The binder covers a patch of strands, loops and one helix face on a Pseudomonas phage tail assembly chaperone-like domain-containing protein, where aromatic rings lie among polar and charged side chains. It is a nanobody, making contact mainly through its three variable loops, CDR1, CDR2 and CDR3.

Target: MSYVQRDENGRIFGLYANRQEGFAEEWLDADDPELIAFGGEQLAVTERAWRDTALAAVVWLRDRHRDQQDLGGSTTLTAEQFQELLLYMQALRDWPQSEQFPEAEHRPVAPPWIAEQHP

Starting binder: QVQLVESGGGSVQAGGSLRLSCAASGYTYSINIMAWFRQAPGKGDERVAVINTLLGRTNYADSVKGRFTISQDNAKNTVYLQMNSLKPEDTALYYCASFEFRGGLFEITNWGQGTQVTVSS

Modelled complex:
């Protein structure tokens, strides 16, 4: 059950527990189909935004490894770590297609060693 | 985890324009709604403009419709308030707030400190 805020086209874009004078004065029940559809839409865009941020956070690791390989020297990541990185990045790209999307508790999990890496 | 910093306030003559900025830092992917509020002398807080940053949908208080525009630059994690045709009654401390989608509702999670706007007649 929520007070809803609509745009000029009548679409919901805000949901609040308390009446928002001037912005969100319309009350909808929790089982309202429009409210349910909006909640799903909001979760989906939130999860895509998270995924984009997570991908951006690790691209530098892939770039560094490729540069090191091209130079012909040793690499900071092992071959196994690099494979784990690529699998994680692939899982992130595929997240919106997962049957568990957009449930945040089922997000792809980063390999633990990534947290130890610093640009 | 999210921090908000406003800028762009100042003094202007009636009929003038100002552009306010609200820069967000931290876990900005968790921000779903950004809103501009204002507090005028002797009055309570007024919600001026709202944007759902992920869906791009907006809404305005009747008092500012047609004069103020909220917009965003996702590359800079910044929300703007373009204020045109300013009136003395627009004089207020303007501040931004961020909302996160929690438990099926938008809840305020962070506030900026505000930027003063003064409009002279």
């Amino acid at each position: 059950m929520s007070y809803v805020q609509r745009d000029e086209n009548g679409r919901i874009f805000g949901l609040y527990a308390n009446r928002q004078e001037g912005f969100a004065e319309e009350w909808l029940d929790a089982d309202d189909p429009e409210l349910i559809a909006f909640g799903g839409e909001q979760l989906a865009v939130t999860e895509r935004a998270w995924r984009d941020t997570a991908l951006a956070a690790v691209v530098w690791l892939r770039d560094r490894h490729r540069d090191q390989q091209d130079l012909g020297g040793s690499t900071t990541l092992t071959a196994e770590q690099f494979q784990e990185l690529l699998l994680y990045m692939q899982a992130l790209r595929d997240w919106p297609q997962s049957e568990q999307f957009p449930e945040a508790e089922h997000r792809p999990v980063a390999p633990p060693w990534i947290a130890e890496q610093h640009p | 985890q999210v921090q908000l910093v406003e800028s762009g306030g100042g003094s202007v003559q009636a009929g003038g324009s100002l552009r306010l900025s609200c820069a967000a830092s931290g876990y900005t992917y968790s921000i779903n709604i950004m809103a501009w509020f204002r507090q005028a002398p002797g009055k309570g807080d007024e919600r001026v403009a709202v944007i759902n940053t992920l869906l791009g949908r907006t809404n305005y208080a009747d008092s500012v419709k047609g004069r103020f525009t909220i917009s965003q630059d996702n590359a800079k994690n910044t929300v703007y308030l373009q204020m045109n045709s300013l009136k003395p009654e627009d004089t207020a401390l303007y501040y931004c707030a961020s909302f996160e989608f929690r438990g099926g509702l938008f809840e305020i999670t962070n506030w900026g400190q505000g930027t003063q706007v003064t409009v002279s007649s």

All structures and binding changes here are computed predictions, not measurements. Numbering is sequential along each chain, without an antibody scheme. Every mutation is in the binder, and each candidate is built on and compared with the running best.

## Candidate 1: Three hydrophobic swaps

What do Tyr29 to Trp, Leu54 to Ile and Leu55 to Ile do together?

Prediction: Computed affinity falls. Tyr29 lay against target Ala49, Trp50 and Thr53, and both leucines met target Val45. Reshaped side chains may fit this helix poorly, but no reliable pose emerges to check.

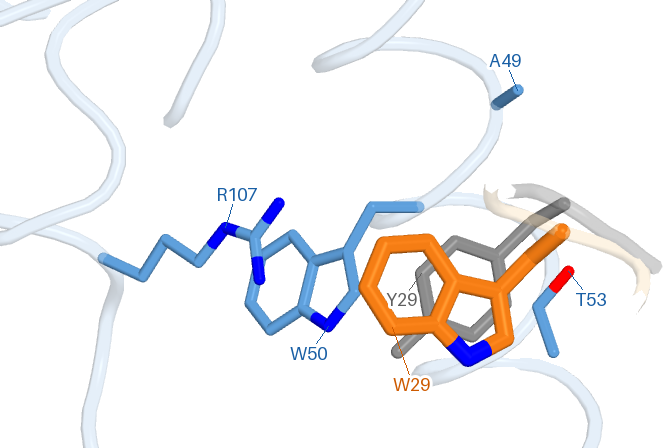
Tyr29 to Trp near target Ala49, Trp50 and Thr53, with the old side chain gray, the new orange and target residues blue. Each close-up shows one of several predicted models, with close polar atoms joined by dashes; the description keeps to bonds found in a majority of the models.

## Candidate 2: An acid in CDR2

What follows from Val50 to Glu?

Prediction: Modelled affinity rises sharply, making this the running best. Glu50 keeps valine's contact with target Phe13 and adds a hydrogen bond to target Gln5, which valine's side chain cannot make. Binder Arg47 also bonds to target Tyr16. These gains apparently outweigh Asn52 losing target Phe13 and Leu55 losing target Phe38.

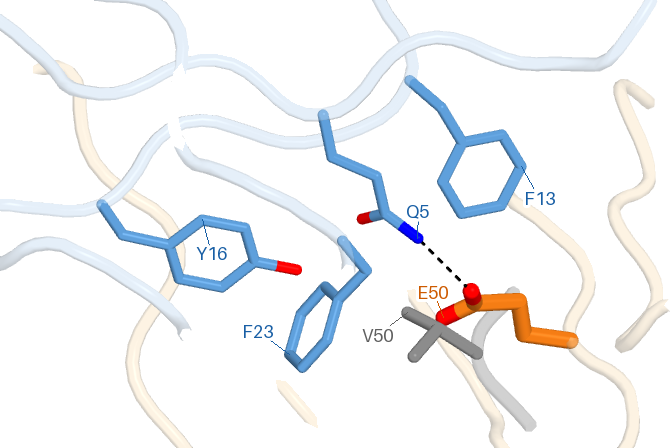
Val50 to Glu beside target Gln5, Phe13 and Tyr16.

## Candidate 3: Hydroxyl to methyl

Does Thr58 to Val matter?

Prediction: Expected affinity holds steady, so Thr58 stays. Either residue only grazes target Asp7 and Phe13.

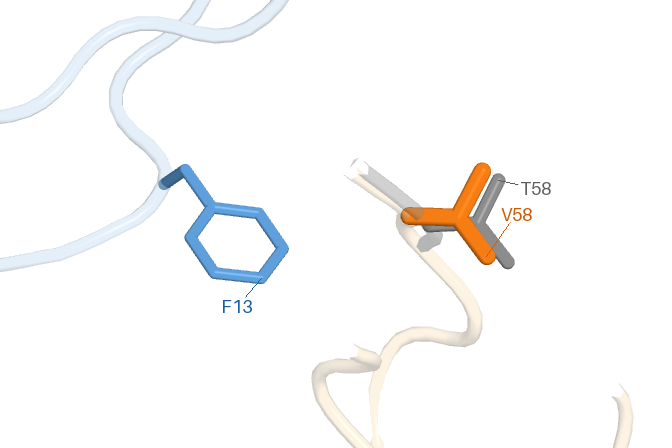
Thr58 to Val near target Phe13.

## Candidate 4: Amide to imidazole

How does Asn59 to His fare?

Prediction: There is little change in modelled affinity, and Asn59 remains. Histidine keeps the contact with target Phe13 but loses target Asp7. A hydrogen bond from binder Arg57 to the backbone of target Ile12 may compensate.

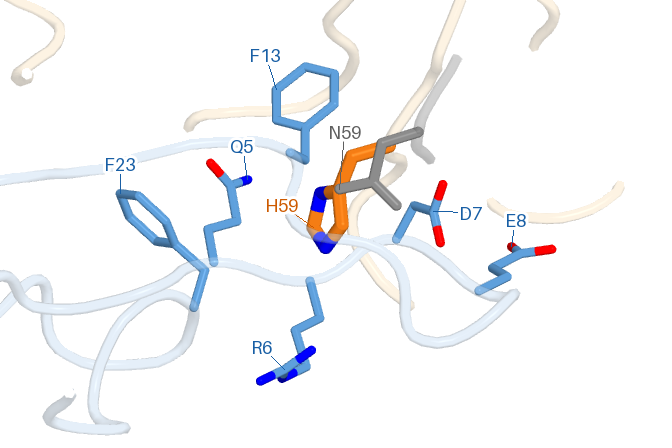
Asn59 to His near target Asp7 and Phe13.

## Candidate 5: Ring, proline and acid

What about Tyr29 to Phe, Asn52 to Pro and Asn59 to Asp?

Prediction: Computed affinity falls steeply, with no dependable pose. Proline cannot reproduce Asn52's hydrogen bond to target Gln42, and Asp59 would put a negative charge beside target Asp7. Either could contribute.

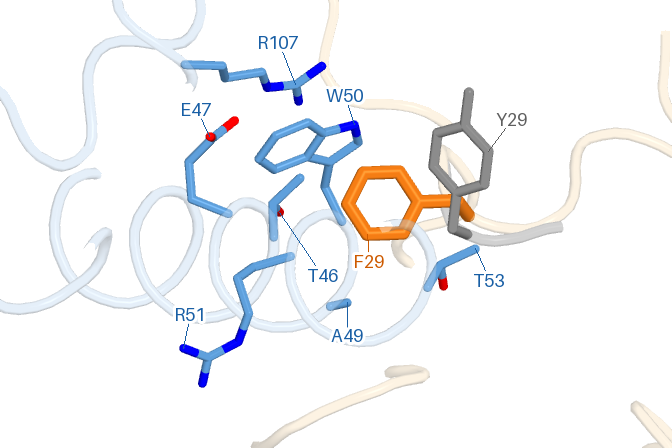
Tyr29 to Phe, overlaid on the earlier pose, near target Trp50 and Thr53.

## Candidate 6: Across all three loops

How do Tyr29 to Gly, Arg57 to Glu and Phe106 to Leu combine?

Prediction: Expected affinity falls a long way, and the pose is uncertain. Arg57 formed a salt bridge with target Glu41, which glutamate would probably repel. Leucine may also underfill Phe106's place among target Gly14, Leu15, Phe38 and Gln42.

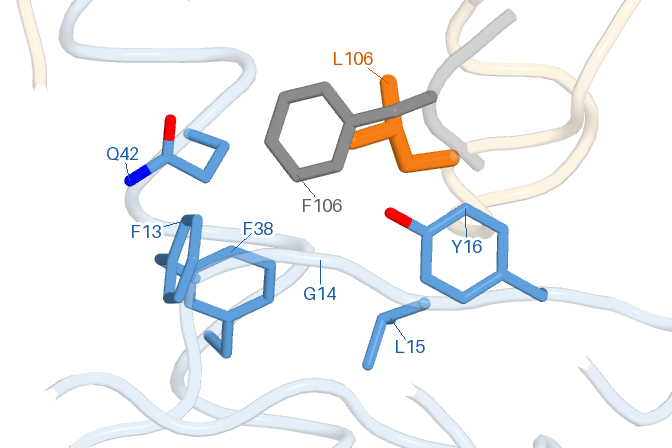
Phe106 to Leu among target Leu15, Phe38 and Gln42.

## Candidate 7: Rearranging CDR2

What comes of Leu54 to Val, Arg57 to Tyr and Asn59 to Arg?

Prediction: Modelled affinity falls heavily. No trustworthy pose results, but tyrosine cannot keep the salt bridge to target Glu41, and the shorter valine may miss Leu54's partners, target Val45, Thr46 and Ala49.

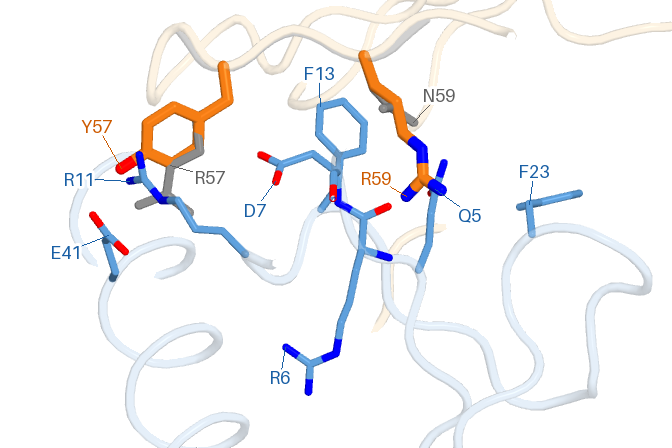
Arg57 to Tyr and Asn59 to Arg, overlaid on the earlier pose, near target Asp7, Phe13 and Glu41.

## Candidate 8: Shifting polarity

What happens with Tyr29 to Asp, Glu50 to Val and Phe106 to Gln?

Prediction: There is a large fall in computed affinity, and the binder cannot be placed reliably. Two aromatic contacts go, along with the carboxylate that bonded to target Gln5, so no single mutation can take the blame.

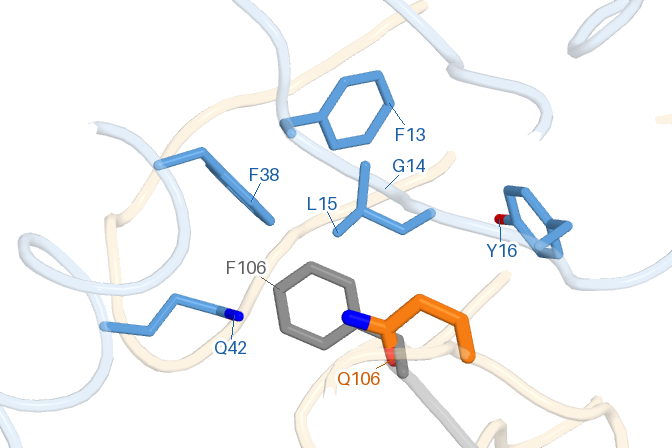
Phe106 to Gln among target Leu15, Tyr16 and Phe38.

## Candidate 9: Aromatic to aliphatic

What does Tyr29 to Ile do alone?

Prediction: Expected affinity is about level, and Tyr29 stays. Isoleucine touches target Ala49 instead of Trp50 and Thr53, suggesting that the ring is dispensable.

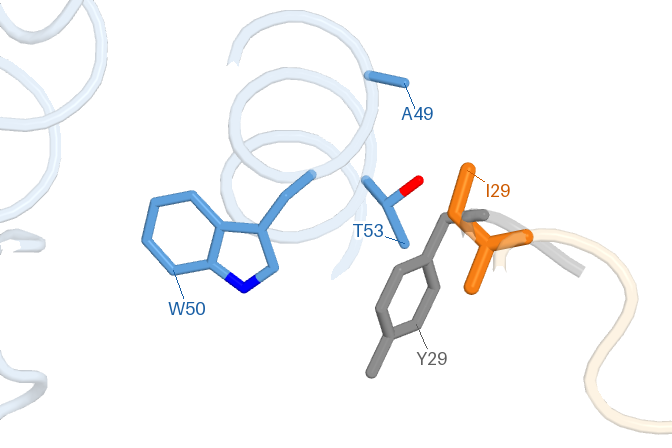
Tyr29 to Ile near target Ala49, Trp50 and Thr53.

## Candidate 10: Methionine in CDR1

Does Ile33 to Met make a difference?

Prediction: Computed affinity rises, and Met33 joins Glu50 in the running best. Both isoleucine and methionine rest on target Phe13, but the flexible, unbranched methionine may fit the ring more closely. Binder Phe106 also picks up contact with target Tyr16.

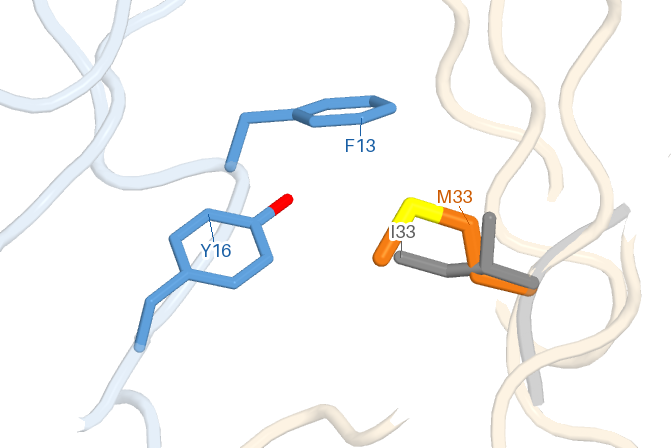
Ile33 to Met beside target Phe13 and Tyr16.

## Candidate 11: An isomer in CDR3

How does Leu105 to Ile compare?

Prediction: Modelled affinity hardly moves, so Leu105 is retained. Both isomers lie against target Leu15, Tyr16 and Ala17.

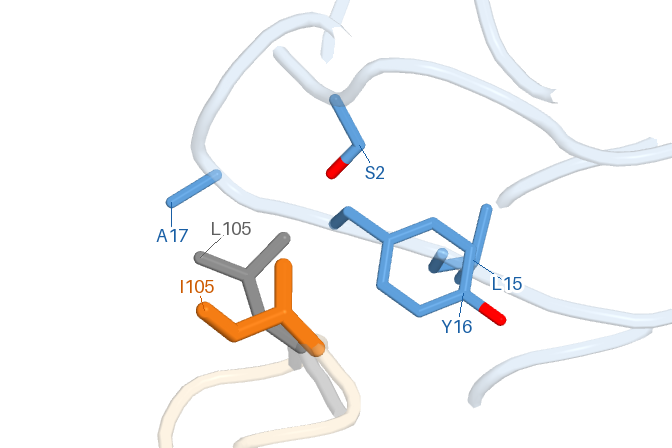
Leu105 to Ile against target Leu15, Tyr16 and Ala17.

## Candidate 12: Revisiting position 50

With Met33 present, what does Glu50 to Val do?

Prediction: Expected affinity falls, so Glu50 stays. Valine still touches target Phe13, and binder Asn52 and Leu55 recover their earlier contacts, but the hydrogen bond to target Gln5 disappears. That polar link again seems worth more.

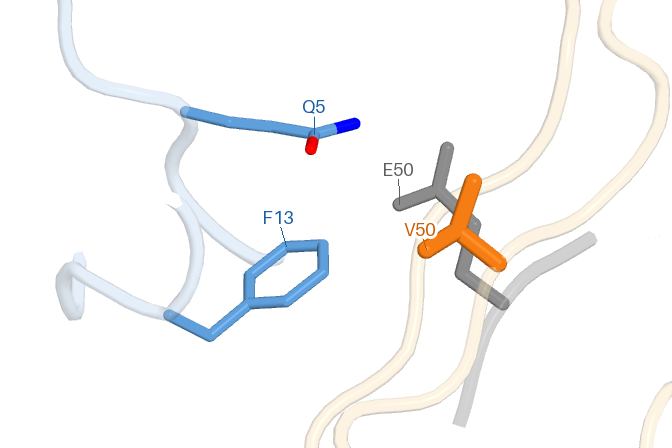
Glu50 to Val beside target Gln5 and Phe13.

## Candidate 13: Redistributing rings

What results from Asn32 to Tyr, Leu55 to Phe and Phe106 to Val?

Prediction: Computed affinity falls sharply, leaving no credible pose. Asn32 bonded to target Gln42 and Thr46, while Leu55 met target Glu41 and Val45. Rings may crowd that helix, and valine probably leaves a gap where Phe106 sat.

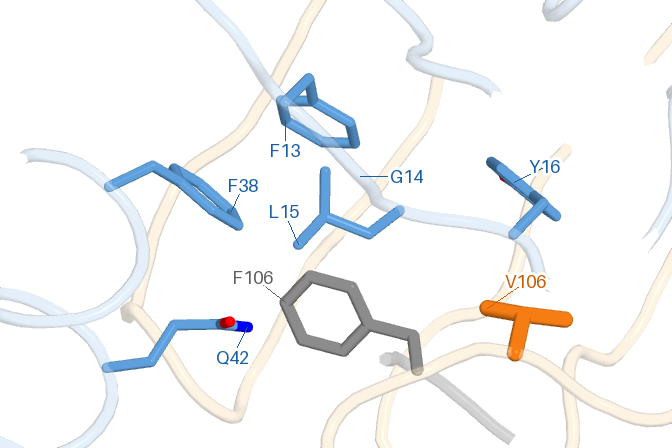
Phe106 to Val among target Leu15, Tyr16 and Phe38.

## Candidate 14: Position 58 again

Does Thr58 to Val act differently alongside Met33?

Prediction: Modelled affinity is again essentially unchanged, and the mutation is left behind. Both side chains merely brush target Phe13.

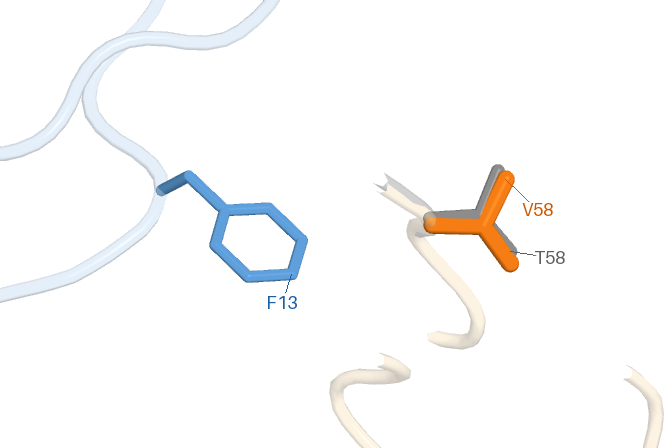
Thr58 to Val beside target Phe13.

## Candidate 15: Moving threonines

What about Glu50 to Thr, Thr58 to Leu and Phe101 to Thr?

Prediction: Expected affinity falls far, with the pose unresolved. Threonine is probably too short to reach target Gln5 from position 50, or to replace Phe101's ring against target Leu15, Gly39 and Gln42.

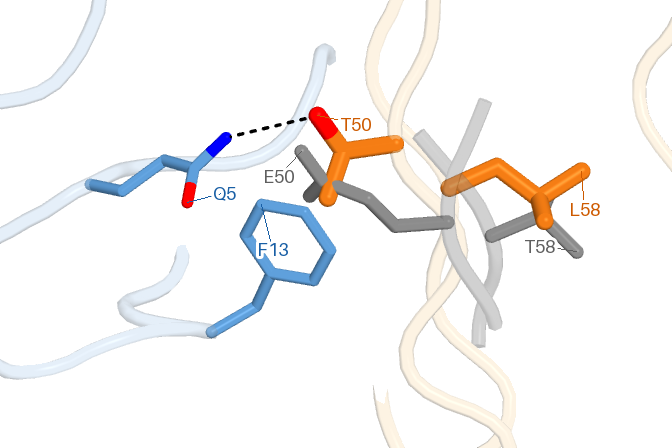
Glu50 to Thr and Thr58 to Leu near target Gln5 and Phe13.

## Candidate 16: Amide to hydrocarbon

How does Asn32 to Ile turn out?

Prediction: Computed affinity stays roughly the same, and the mutation is not kept. Hydrogen bonds to target Gln42 and Thr46 give way to glancing contact. Meanwhile binder Arg57 switches its salt bridge from target Glu41 to Asp7 and bonds to the backbone of target Ile12, possibly offsetting the loss.

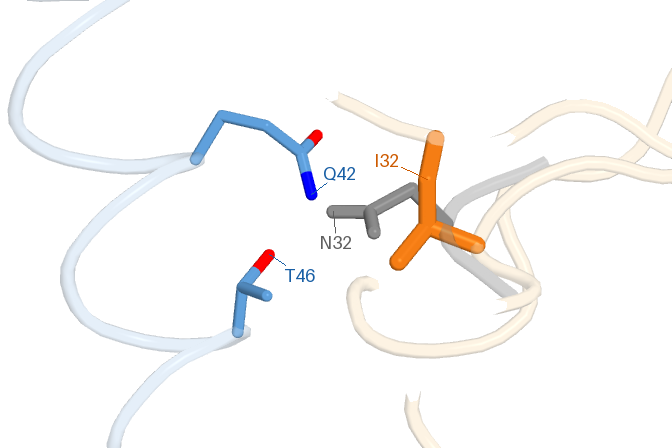
Asn32 to Ile near target Gln42 and Thr46.

## Candidate 17: An isomer in CDR2

What does Ile51 to Leu change?

Prediction: Modelled affinity is flat, so Ile51 remains. Its faint contact with target Phe13 fades, and binder Arg57 makes the same switch.

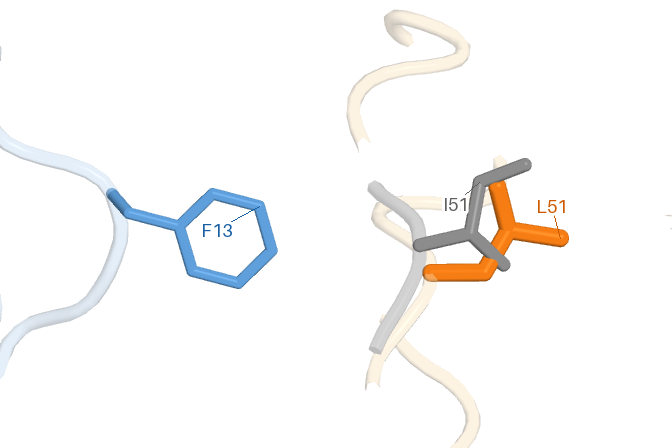
Ile51 to Leu near target Phe13.

## Candidate 18: Reworking CDR1

How do Thr28 to Ile, Tyr29 to Gly and Asn32 to Ile fare together?

Prediction: Expected affinity rises, and all three enter the running best. Position 28 has no stable target contact before or after. Gly29 gives up target Trp50 and only skims Thr53, while Ile32 trades hydrogen bonds for nonpolar contact with target Thr46. Binder Arg57 turns to target Asp7, though that shift brought no gain before. Glycine might let the loop settle differently, but the contacts do not clearly explain the rise.

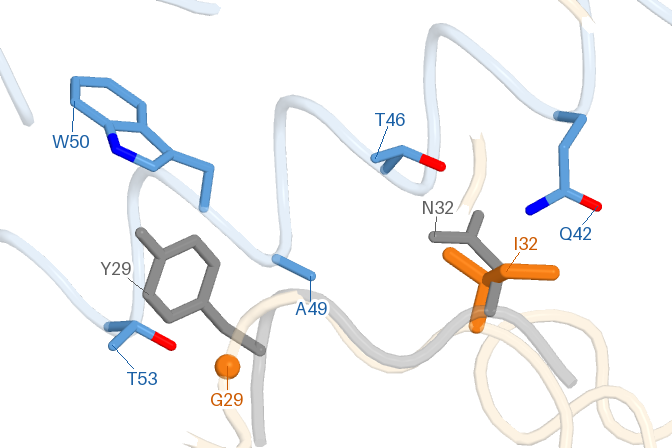
Asn32 to Ile and Tyr29 to Gly along target Thr46, Trp50 and Thr53.

## Candidate 19: An indole in CDR3

What follows from Leu105 to Trp?

Prediction: Computed affinity falls, and Leu105 stays. Tryptophan retains target Leu15, Tyr16 and Ala17 and adds hydrogen bonds to target Ser2 and the backbone of target Met1. The contacts leave the fall unexplained, though bulk may carry a cost.

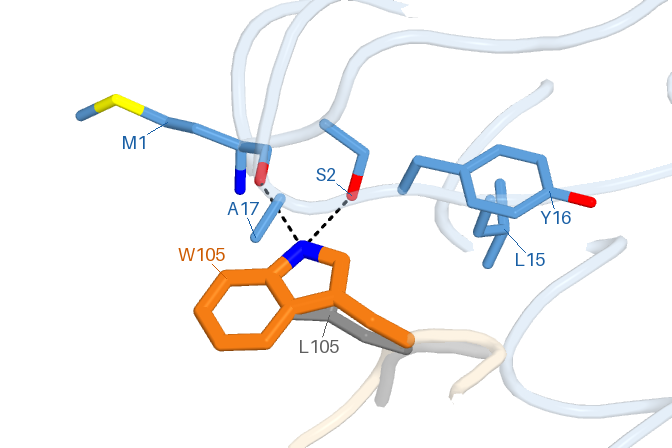
Leu105 to Trp near target Met1, Ser2 and Tyr16.

## What this target wants

The overall best is candidate 18, with predicted affinity far above the start. It carries Thr28 to Ile, Tyr29 to Gly, Asn32 to Ile, Ile33 to Met and Val50 to Glu.

Final binder: QVQLVESGGGSVQAGGSLRLSCAASGYIGSIIMMAWFRQAPGKGDERVAEINTLLGRTNYADSVKGRFTISQDNAKNTVYLQMNSLKPEDTALYYCASFEFRGGLFEITNWGQGTQVTVSS

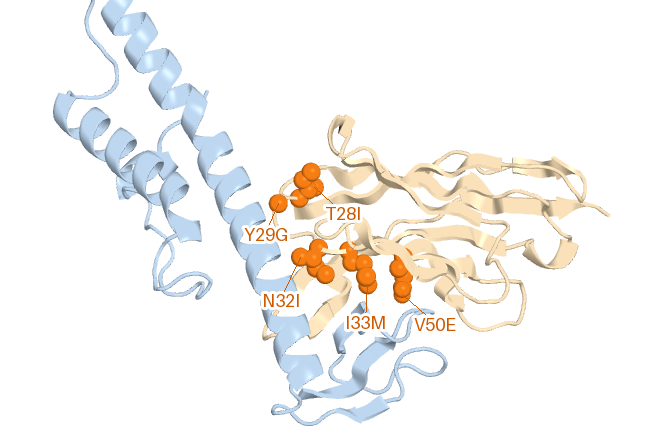
The final complex, with the target pale blue, the binder pale orange and side chains that differ from the start as orange spheres.

The predictions most clearly favor glutamate at binder position 50, reaching target Gln5, and methionine at 33, against target Phe13. At 105, they prefer a medium aliphatic side chain to tryptophan. Ile28, Gly29 and Ile32 are favored as a set, while conservative swaps at 51 and 58 offer little.

Much of the remaining modelled interface rests on binder Phe106 between the target's strand and helix, binder Phe101, Leu54 and Leu55 along that helix, Asn52 bonding to target Gln42, and Arg57 pairing with a target acid. These changed only in combinations, so their individual worth is uncertain. Still, every such combination lowered predicted affinity, which argues against shrinking the CDR3 rings, reshaping those leucines, putting proline at 52 or removing the positive charge at 57.